The target is the host cell division inhibitor Icd-like protein from Pantoea, or possibly one domain of it. Its binding site spans strands and loops, with hydrophobic side chains lying alongside positively charged ones.

Target sequence: MKIQYIATSTEGTLHIKSCVLRAFIHERVVRAALMAAPDARVTHTGTFVIHTRISGDPAQILAATRAARREEEE

The binder is a nanobody (VHH) with this starting sequence: QVKLEESGGGLVQAGGSLRLSCAASGRIDSDDLMGWFRQTPGKERELVAAIELKGGGPHYADSVKGRFTISRDNAKSTVYLQMNSLKPEDTAVYYCAALDFDRYEDYWGPGTQVTVSS

Computed backbone of the complex, before any changes:
């Protein structure tokens, strides 16, 4: 799983990429991230590599990134 | 950067067998996952089988389990799909795919048609 945070002054984006065989873990990590960023926008793409993009307020997306990384470690 | 080419598709009667091959060329620098997907018109590509290089063992879709076998020849950079007891429902374009764990990108072959007649 790859977790990447990218931000400008006005918008943060959290990228979460997984192999499709790890979809259960991927969904668990995404859920944890969205709990920390209630106003975020979410898109899901990909077939073999599944890619979730979570974007919004930089402070919320940073909190979502930390939540995602904690959940990945579990 | 990775080039994939499928072969072995064709027309076969129900109950028959085919063996698909996928030759990989170019740079495969990570622990690659390779697999087979299939697509019928109007549907999304679905995973058929995948194999991990680090000994995670093969994975199969429920619809093909016990009938299809995925294998790899590391010396030839080739992945195989042995398809036995073929059914008309297995008719699809079959795509070889590889996952690059360094870049988290997937790569696809052009596909090969498998047609199973009743």
């Amino acid at each position: 799983m790859k977790i990447q945070y990218i931000a400008t002054s006005t918008e943060g984006t959290l990228h979460i990429k997984s192999c499709v065989l790890r979809a259960f873990i991927h969904e668990r990590v995404v859920r944890a991230a969205l709990m920390a960023a209630p106003d975020a926008r979410v898109t899901h793409t990909g077939t073999f590599v599944i890619h979730t993009r979570i974007s919004g307020d930089p402070a919320q997306i940073l909190a979502a990134t930390r939540a995602a990384r904690r959940e990945e470690e579990e | 950067q990775v080039k994939l080419e499928e072969s072995g598709g064709g027309l076969v009667q129900a109950g028959g067998s085919l063996r698909l091959s996928c030759a990989a060329s170019g740079r495969i620098d990570s622990d690659d996952l390779m697999g087979w997907f299939r697509q019928t018109p109007g549907k999304e590509r679905e995973l058929v089988a995948a194999i991990e290089l680090k000994g995670g063992g093969p994975h199969y879709a429920d619809s093909v389990k016990g009938r299809f076998t995925i294998s790899r020849d590391n010396a030839k950079s080739t992945v195989y799909l042995q398809m036995n007891s073929l059914k008309p429902e297995d008719t699809a374009v079959y795509y070889c795919a590889a996952l690059d764990f360094d870049r988290y990108e997937d790569y696809w072959g052009p596909g090969t048609q498998v047609t199973v007649s009743s």

All structures and binding effects described here are computed, and none has been measured in a laboratory. Numbering runs sequentially along each chain, without an antibody numbering scheme.

At the start, the binder's CDR3 loop places Y104 against target M1, K2, K17, S18 and V49, and L99 against target C19, F48 and V49, while its D106 hydrogen-bonds to the target backbone at F48 and V49. Binder L33, F37, A97 and W108 gather around target F48, and binder L33 and H59 meet target L21. Each mutant is built from and compared with the incumbent, the best design so far, and its substitutions carry forward only if it takes that place.

Y104I is expected to reduce affinity sharply. The binder's tyrosine hydrogen-bonds to the backbone of target M1. Isoleucine still touches target K2, K17 and V49 and adds a backbone hydrogen bond to K17, but it loses M1 and S18, and binder D106 loses its bond to target F48. A short, branched side chain seems unable to cover the surface that a flat ring does.

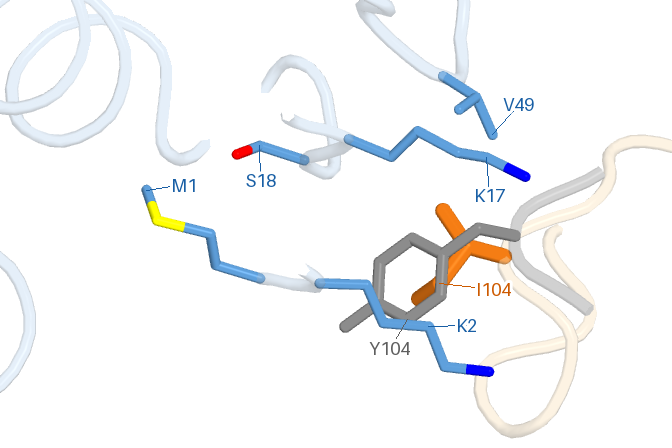
Y104I is shown with the old side chain in gray, the new one in orange, and target M1, K2, K17, S18 and V49 in blue. These views use one predicted model apiece and draw its polar contacts as dashes; some don't hold up in repeat predictions, and the text doesn't count them.

The mutant L33M/H59L/Y104D is expected to be a weaker binder. M33 in CDR1 and L59 in CDR2 both gain contact with target V20, and binder D104 forms salt bridges with target K2 and K17. However, the tyrosine's packing disappears, as do the hydrogen bonds from binder D106. The new contacts apparently do not repay these losses.

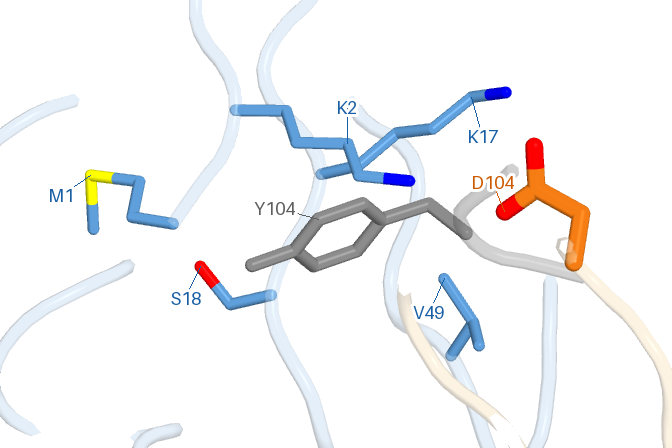
Y104D is shown beside target M1, K2, K17, S18 and V49.

E52L/F101I/D102A/Y104S is predicted to be very harmful. Binder E52 in CDR2 and F101 and D102 in CDR3 only graze target R22, C19 and K2, respectively. The mutant cannot be placed reliably on the target, so there are no new contacts to read. Shrinking the well-packed tyrosine to serine is the likeliest cause, though it is not isolated here.

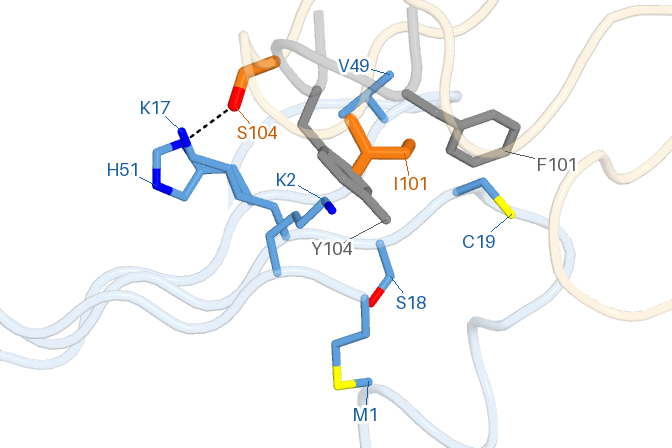
Y104S and F101I appear with nearby target residues, including M1, K2, K17 and C19.

E105K, in CDR3, is expected to reduce affinity. Both side chains merely brush target V49, so the contacts do not explain the result. One possibility is that a positive charge is unwelcome near a site that already carries lysines.

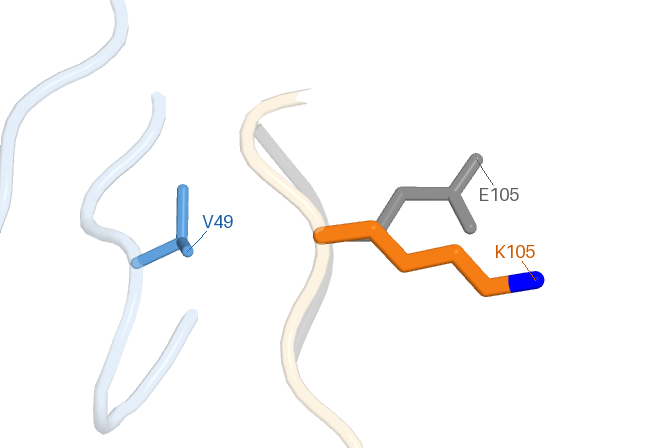
E105K is shown next to target V49.

A98M/D102S/R103K/Y104F is predicted to be harmless but no real gain, and the incumbent stays. The first three CDR3 positions have little contact with the target before or after. Phenylalanine keeps the packing against target M1, K2, K17 and S18, while giving up the V49 contact and the hydrogen bond to M1. This suggests that the tyrosine's ring matters more than its hydroxyl.

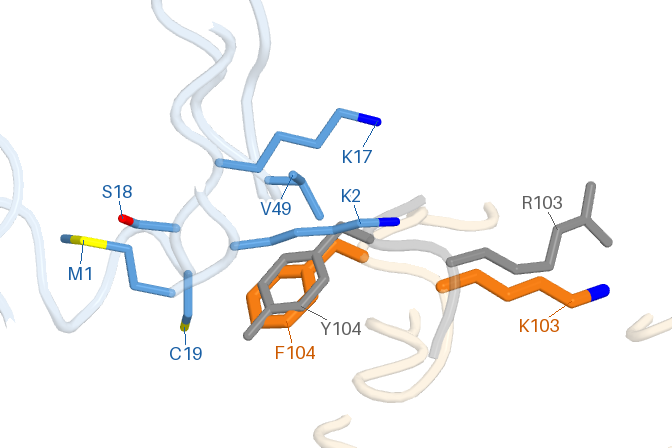
Y104F and R103K are drawn with target M1, K2, K17, S18, C19 and V49.

With M34K/A98I/Y104Q/D106R, the nanobody is expected to be a much weaker binder, and no dependable complex emerges. Binder M34 and A98 only skim target F48, whereas the other two substitutions remove the aromatic ring and the carboxylate that holds the target backbone. Either loss could be responsible, as could the added positive charge.

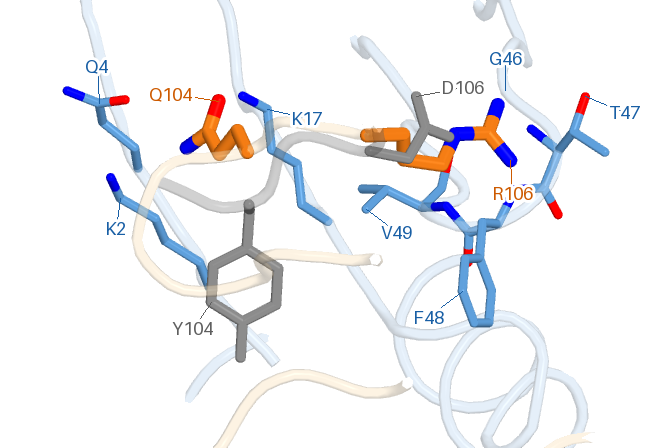
Y104Q and D106R are overlaid on the incumbent's pose near target K2, K17, T47, F48 and V49.

Y104N is predicted to be very harmful, leaving the binding position uncertain. Asparagine can form hydrogen bonds, but it offers little surface to lay against target M1 and the long hydrocarbon stems of K2 and K17. Polarity alone appears to be a poor replacement for the ring.

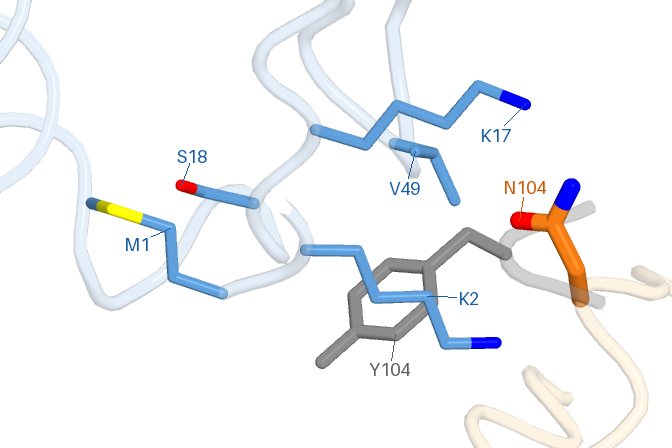
Y104N is shown among target M1, K2, K17, S18 and V49.

D106T is expected to reduce affinity greatly, and the mutant has no reliable placement. The binder's aspartate hydrogen-bonds to the backbone of target F48 and V49. A carboxylate is well suited to accepting bonds from neighboring backbone NH groups, an arrangement that threonine's single neutral hydroxyl probably cannot reproduce.

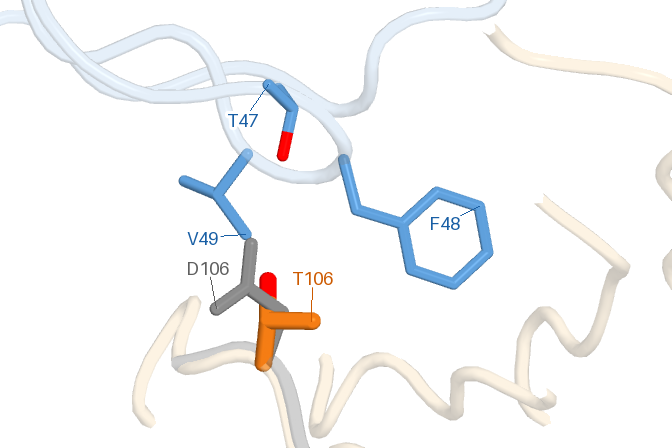
D106T is shown beside target T47, F48 and V49.

L33D/L99I/D106E is expected to enhance affinity, and it becomes the incumbent. Binder E106 keeps the carboxylate on a longer arm and bonds to the backbone of target T47 as well as F48 and V49. Binder I99 retains the leucine's partners, while D33 gives up the packing against target L21 and F48. Elsewhere, binder A50 gains target L21, binder Y104 loses target V49, and binder W108 loses target F48. The extended backbone bonding is a plausible source of the gain, but the three substitutions cannot be separated.

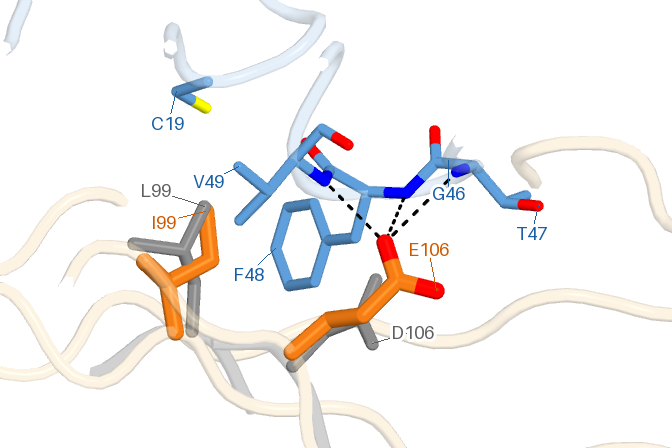
D106E and L99I appear with target C19, G46, T47, F48 and V49.

D33E/M34L/Y104R is expected to be a far weaker binder, with no trustworthy bound structure. The two CDR1 positions hardly touch the target in the incumbent, so suspicion falls on the arginine, which removes the ring and would bring a positive charge close to target K2 and K17.

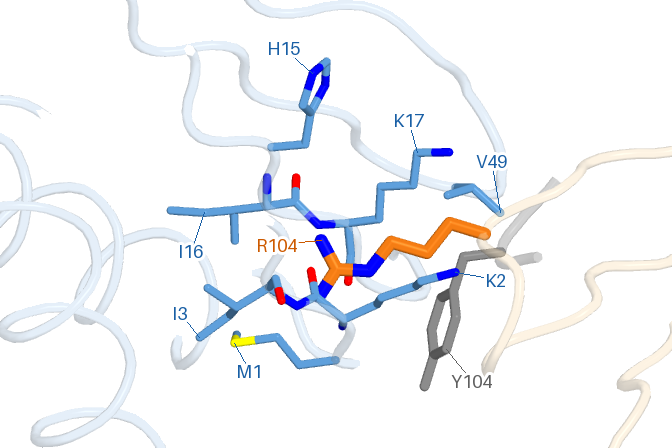
Y104R is overlaid on the incumbent's pose among target residues including M1, K2, K17 and V49.

M34L/I99W/E106T is predicted to be very harmful, and its position on the target is unresolved. Threonine again removes the carboxylate at binder position 106, which may be enough to explain the result. Tryptophan may also be too large for the space that binder I99 fills against target C19, F48 and V49.

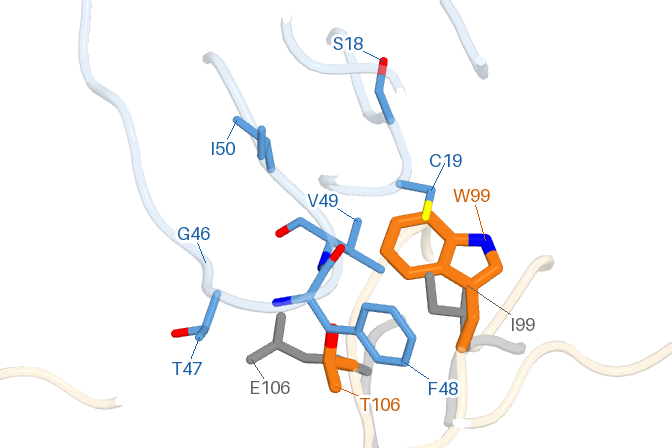
I99W and E106T are laid onto the incumbent's pose near target C19, T47, F48 and V49.

The CDR1 substitution G35E is expected to reduce affinity severely. The binder's glycine lies just within reach of target F48, and the mutant yields no convincing complex. Glutamate would probably crowd that ring and bury a charge in hydrophobic surroundings.

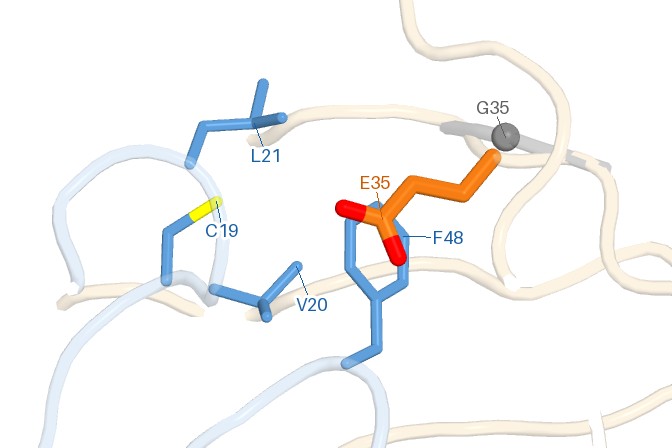
G35E is overlaid on the incumbent's pose with target C19, V20, L21 and F48.

For D33Y/I99W/E105T, the prediction is a much weaker binder that cannot be positioned with confidence. Binder D33 lightly touches target C19 and F48, and binder I99 already rests against both, so two large aromatic replacements may overfill this region. Losing the negative charge of binder E105 could add to the cost.

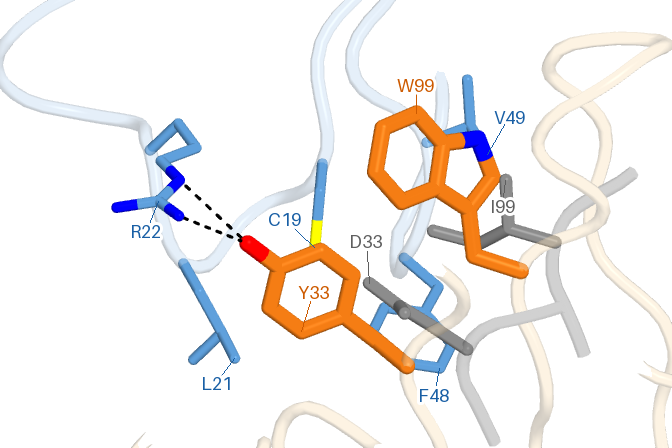
D33Y and I99W are drawn with target C19, L21, R22, F48 and V49.

A98F/E105F/E106H is predicted to be strongly harmful and gives no reliable contacts to inspect. Binder A98 and E105 are marginal to the incumbent's interface, whereas its E106 holds the target backbone from T47 to V49. Histidine is unlikely to replace those bonds, although the two new phenylalanines may share the blame.

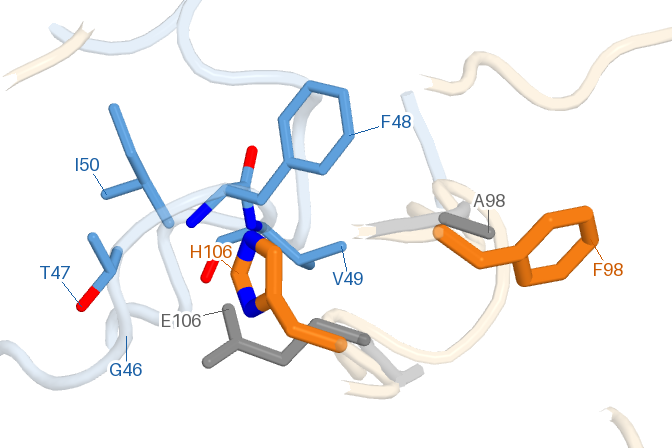
E106H and A98F are laid onto the incumbent's pose beside target G46 through I50.

H59V/A97E/I99M is expected to reduce affinity by a large margin, with no settled binding mode. All three positions provide packing in the incumbent: H59 against target L21, A97 against target F48, and I99 against target C19, F48 and V49. Glutamate at 97 is a natural suspect because, like G35E, it puts a long, charged side chain where a small residue meets target F48.

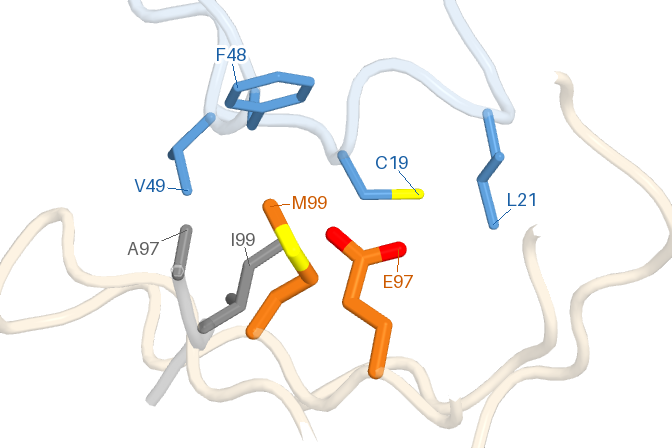
I99M and A97E appear with target C19, L21, F48 and V49.

Y104W is predicted to be helpful, and this mutant takes over as the incumbent. Tryptophan preserves the packing against target M1, K2, K17 and S18, and the hydrogen bond to the M1 backbone gives way to a backbone hydrogen bond with K17. Isoleucine also makes that K17 bond yet fares badly, so the broader aromatic surface is the more likely explanation.

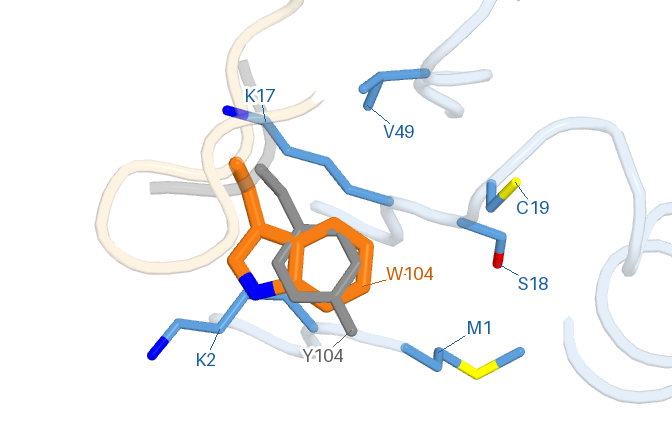
Y104W is shown among target M1, K2, K17, S18, C19 and V49.

E52Y is expected to give a weaker binder. Although peripheral in the starting design, this CDR2 glutamate now lies against target L21 and forms a salt bridge with target R22. Tyrosine keeps the packing but loses the charge pair, and binder A50 also loses a contact with target F48. The salt bridge therefore appears worth keeping.

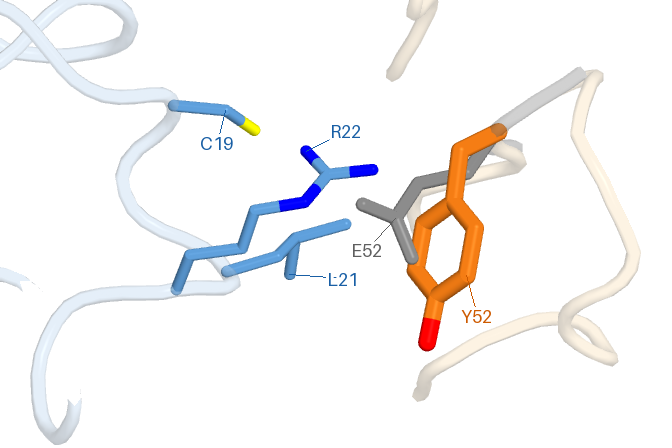
E52Y is shown beside target C19, L21 and R22.

D33E/I99A/W104Y is predicted to be harmful. Binder E33 gains packing against target C19, but alanine at 99 reaches only target F48, losing C19 and V49, and binder E52 slips off target L21. Tyrosine at 104 restores the bond to target M1 while losing the K17 bond and the S18 contact. Undoing the tryptophan and thinning the hydrophobic packing probably both contribute.

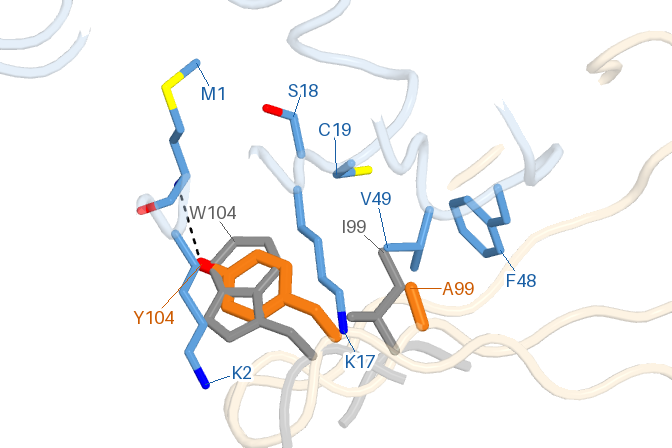
W104Y and I99A are drawn with target M1, K2, K17, S18, C19, F48 and V49.

I28T/G35A/G57P/R103D is expected to be a stronger binder and becomes the incumbent. The methyl group of binder A35 now rests against target F48, while binder A50 loses its contact with that residue. Binder positions 28 in CDR1 and 57 in CDR2 make no lasting target contact, and position 103 only grazes target K17 before and after. Binder E105 gains a salt bridge with target K17, although binder K54 comes near the similarly charged target R22. Snugger packing and a more negative CDR3 are both reasonable explanations, but no single substitution can be credited.

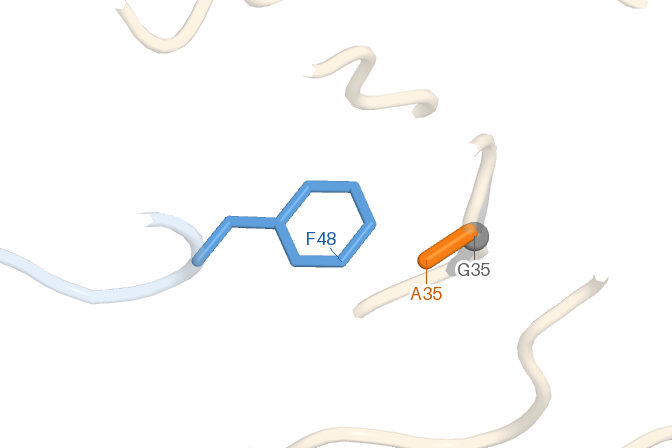
G35A is shown next to target F48.

This mutant is the best design overall. It carries I28T/L33D/G35A/G57P/L99I/R103D/Y104W/D106E and is predicted to be a much stronger binder than the starting nanobody, with a confidently modelled interface.

Final sequence: QVKLEESGGGLVQAGGSLRLSCAASGRTDSDDDMAWFRQTPGKERELVAAIELKGGPPHYADSVKGRFTISRDNAKSTVYLQMNSLKPEDTAVYYCAAIDFDDWEEYWGPGTQVTVSS

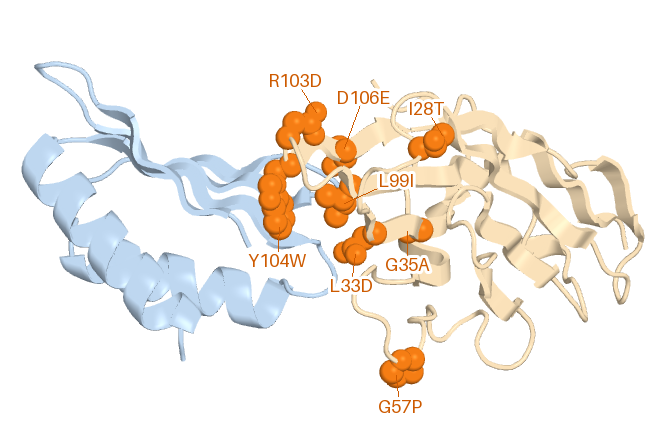
The whole final complex shows the target in pale blue and the binder in pale orange, with side chains that differ from the start as orange spheres.

Against this target, the predictions favor two anchors in CDR3. Binder position 104 needs an aromatic ring to lie across target M1, K2, K17 and S18, with tryptophan the best tried. Binder position 106 needs a carboxylate for the target backbone around F48 and V49, and glutamate extends that bonding to T47.

Around target F48, the predictions favor close hydrophobic packing, supplied by alanines at binder positions 35 and 97, a medium aliphatic side chain such as isoleucine at 99, and framework F37. Binder W108 covers target T47, and binder A50 and H59 cover target L21. Acidic residues suit the site's positive charges, with binder E52 pairing with target R22 and binder E105 with target K17.

The changes to avoid are a nonaromatic residue at binder position 104, loss of the acid at 106 or 52, a positive charge at 105, and glutamate at 35. Glutamate at 97 and a much larger or smaller side chain at 99 also look unfavorable, though that evidence comes only from mutants with several substitutions.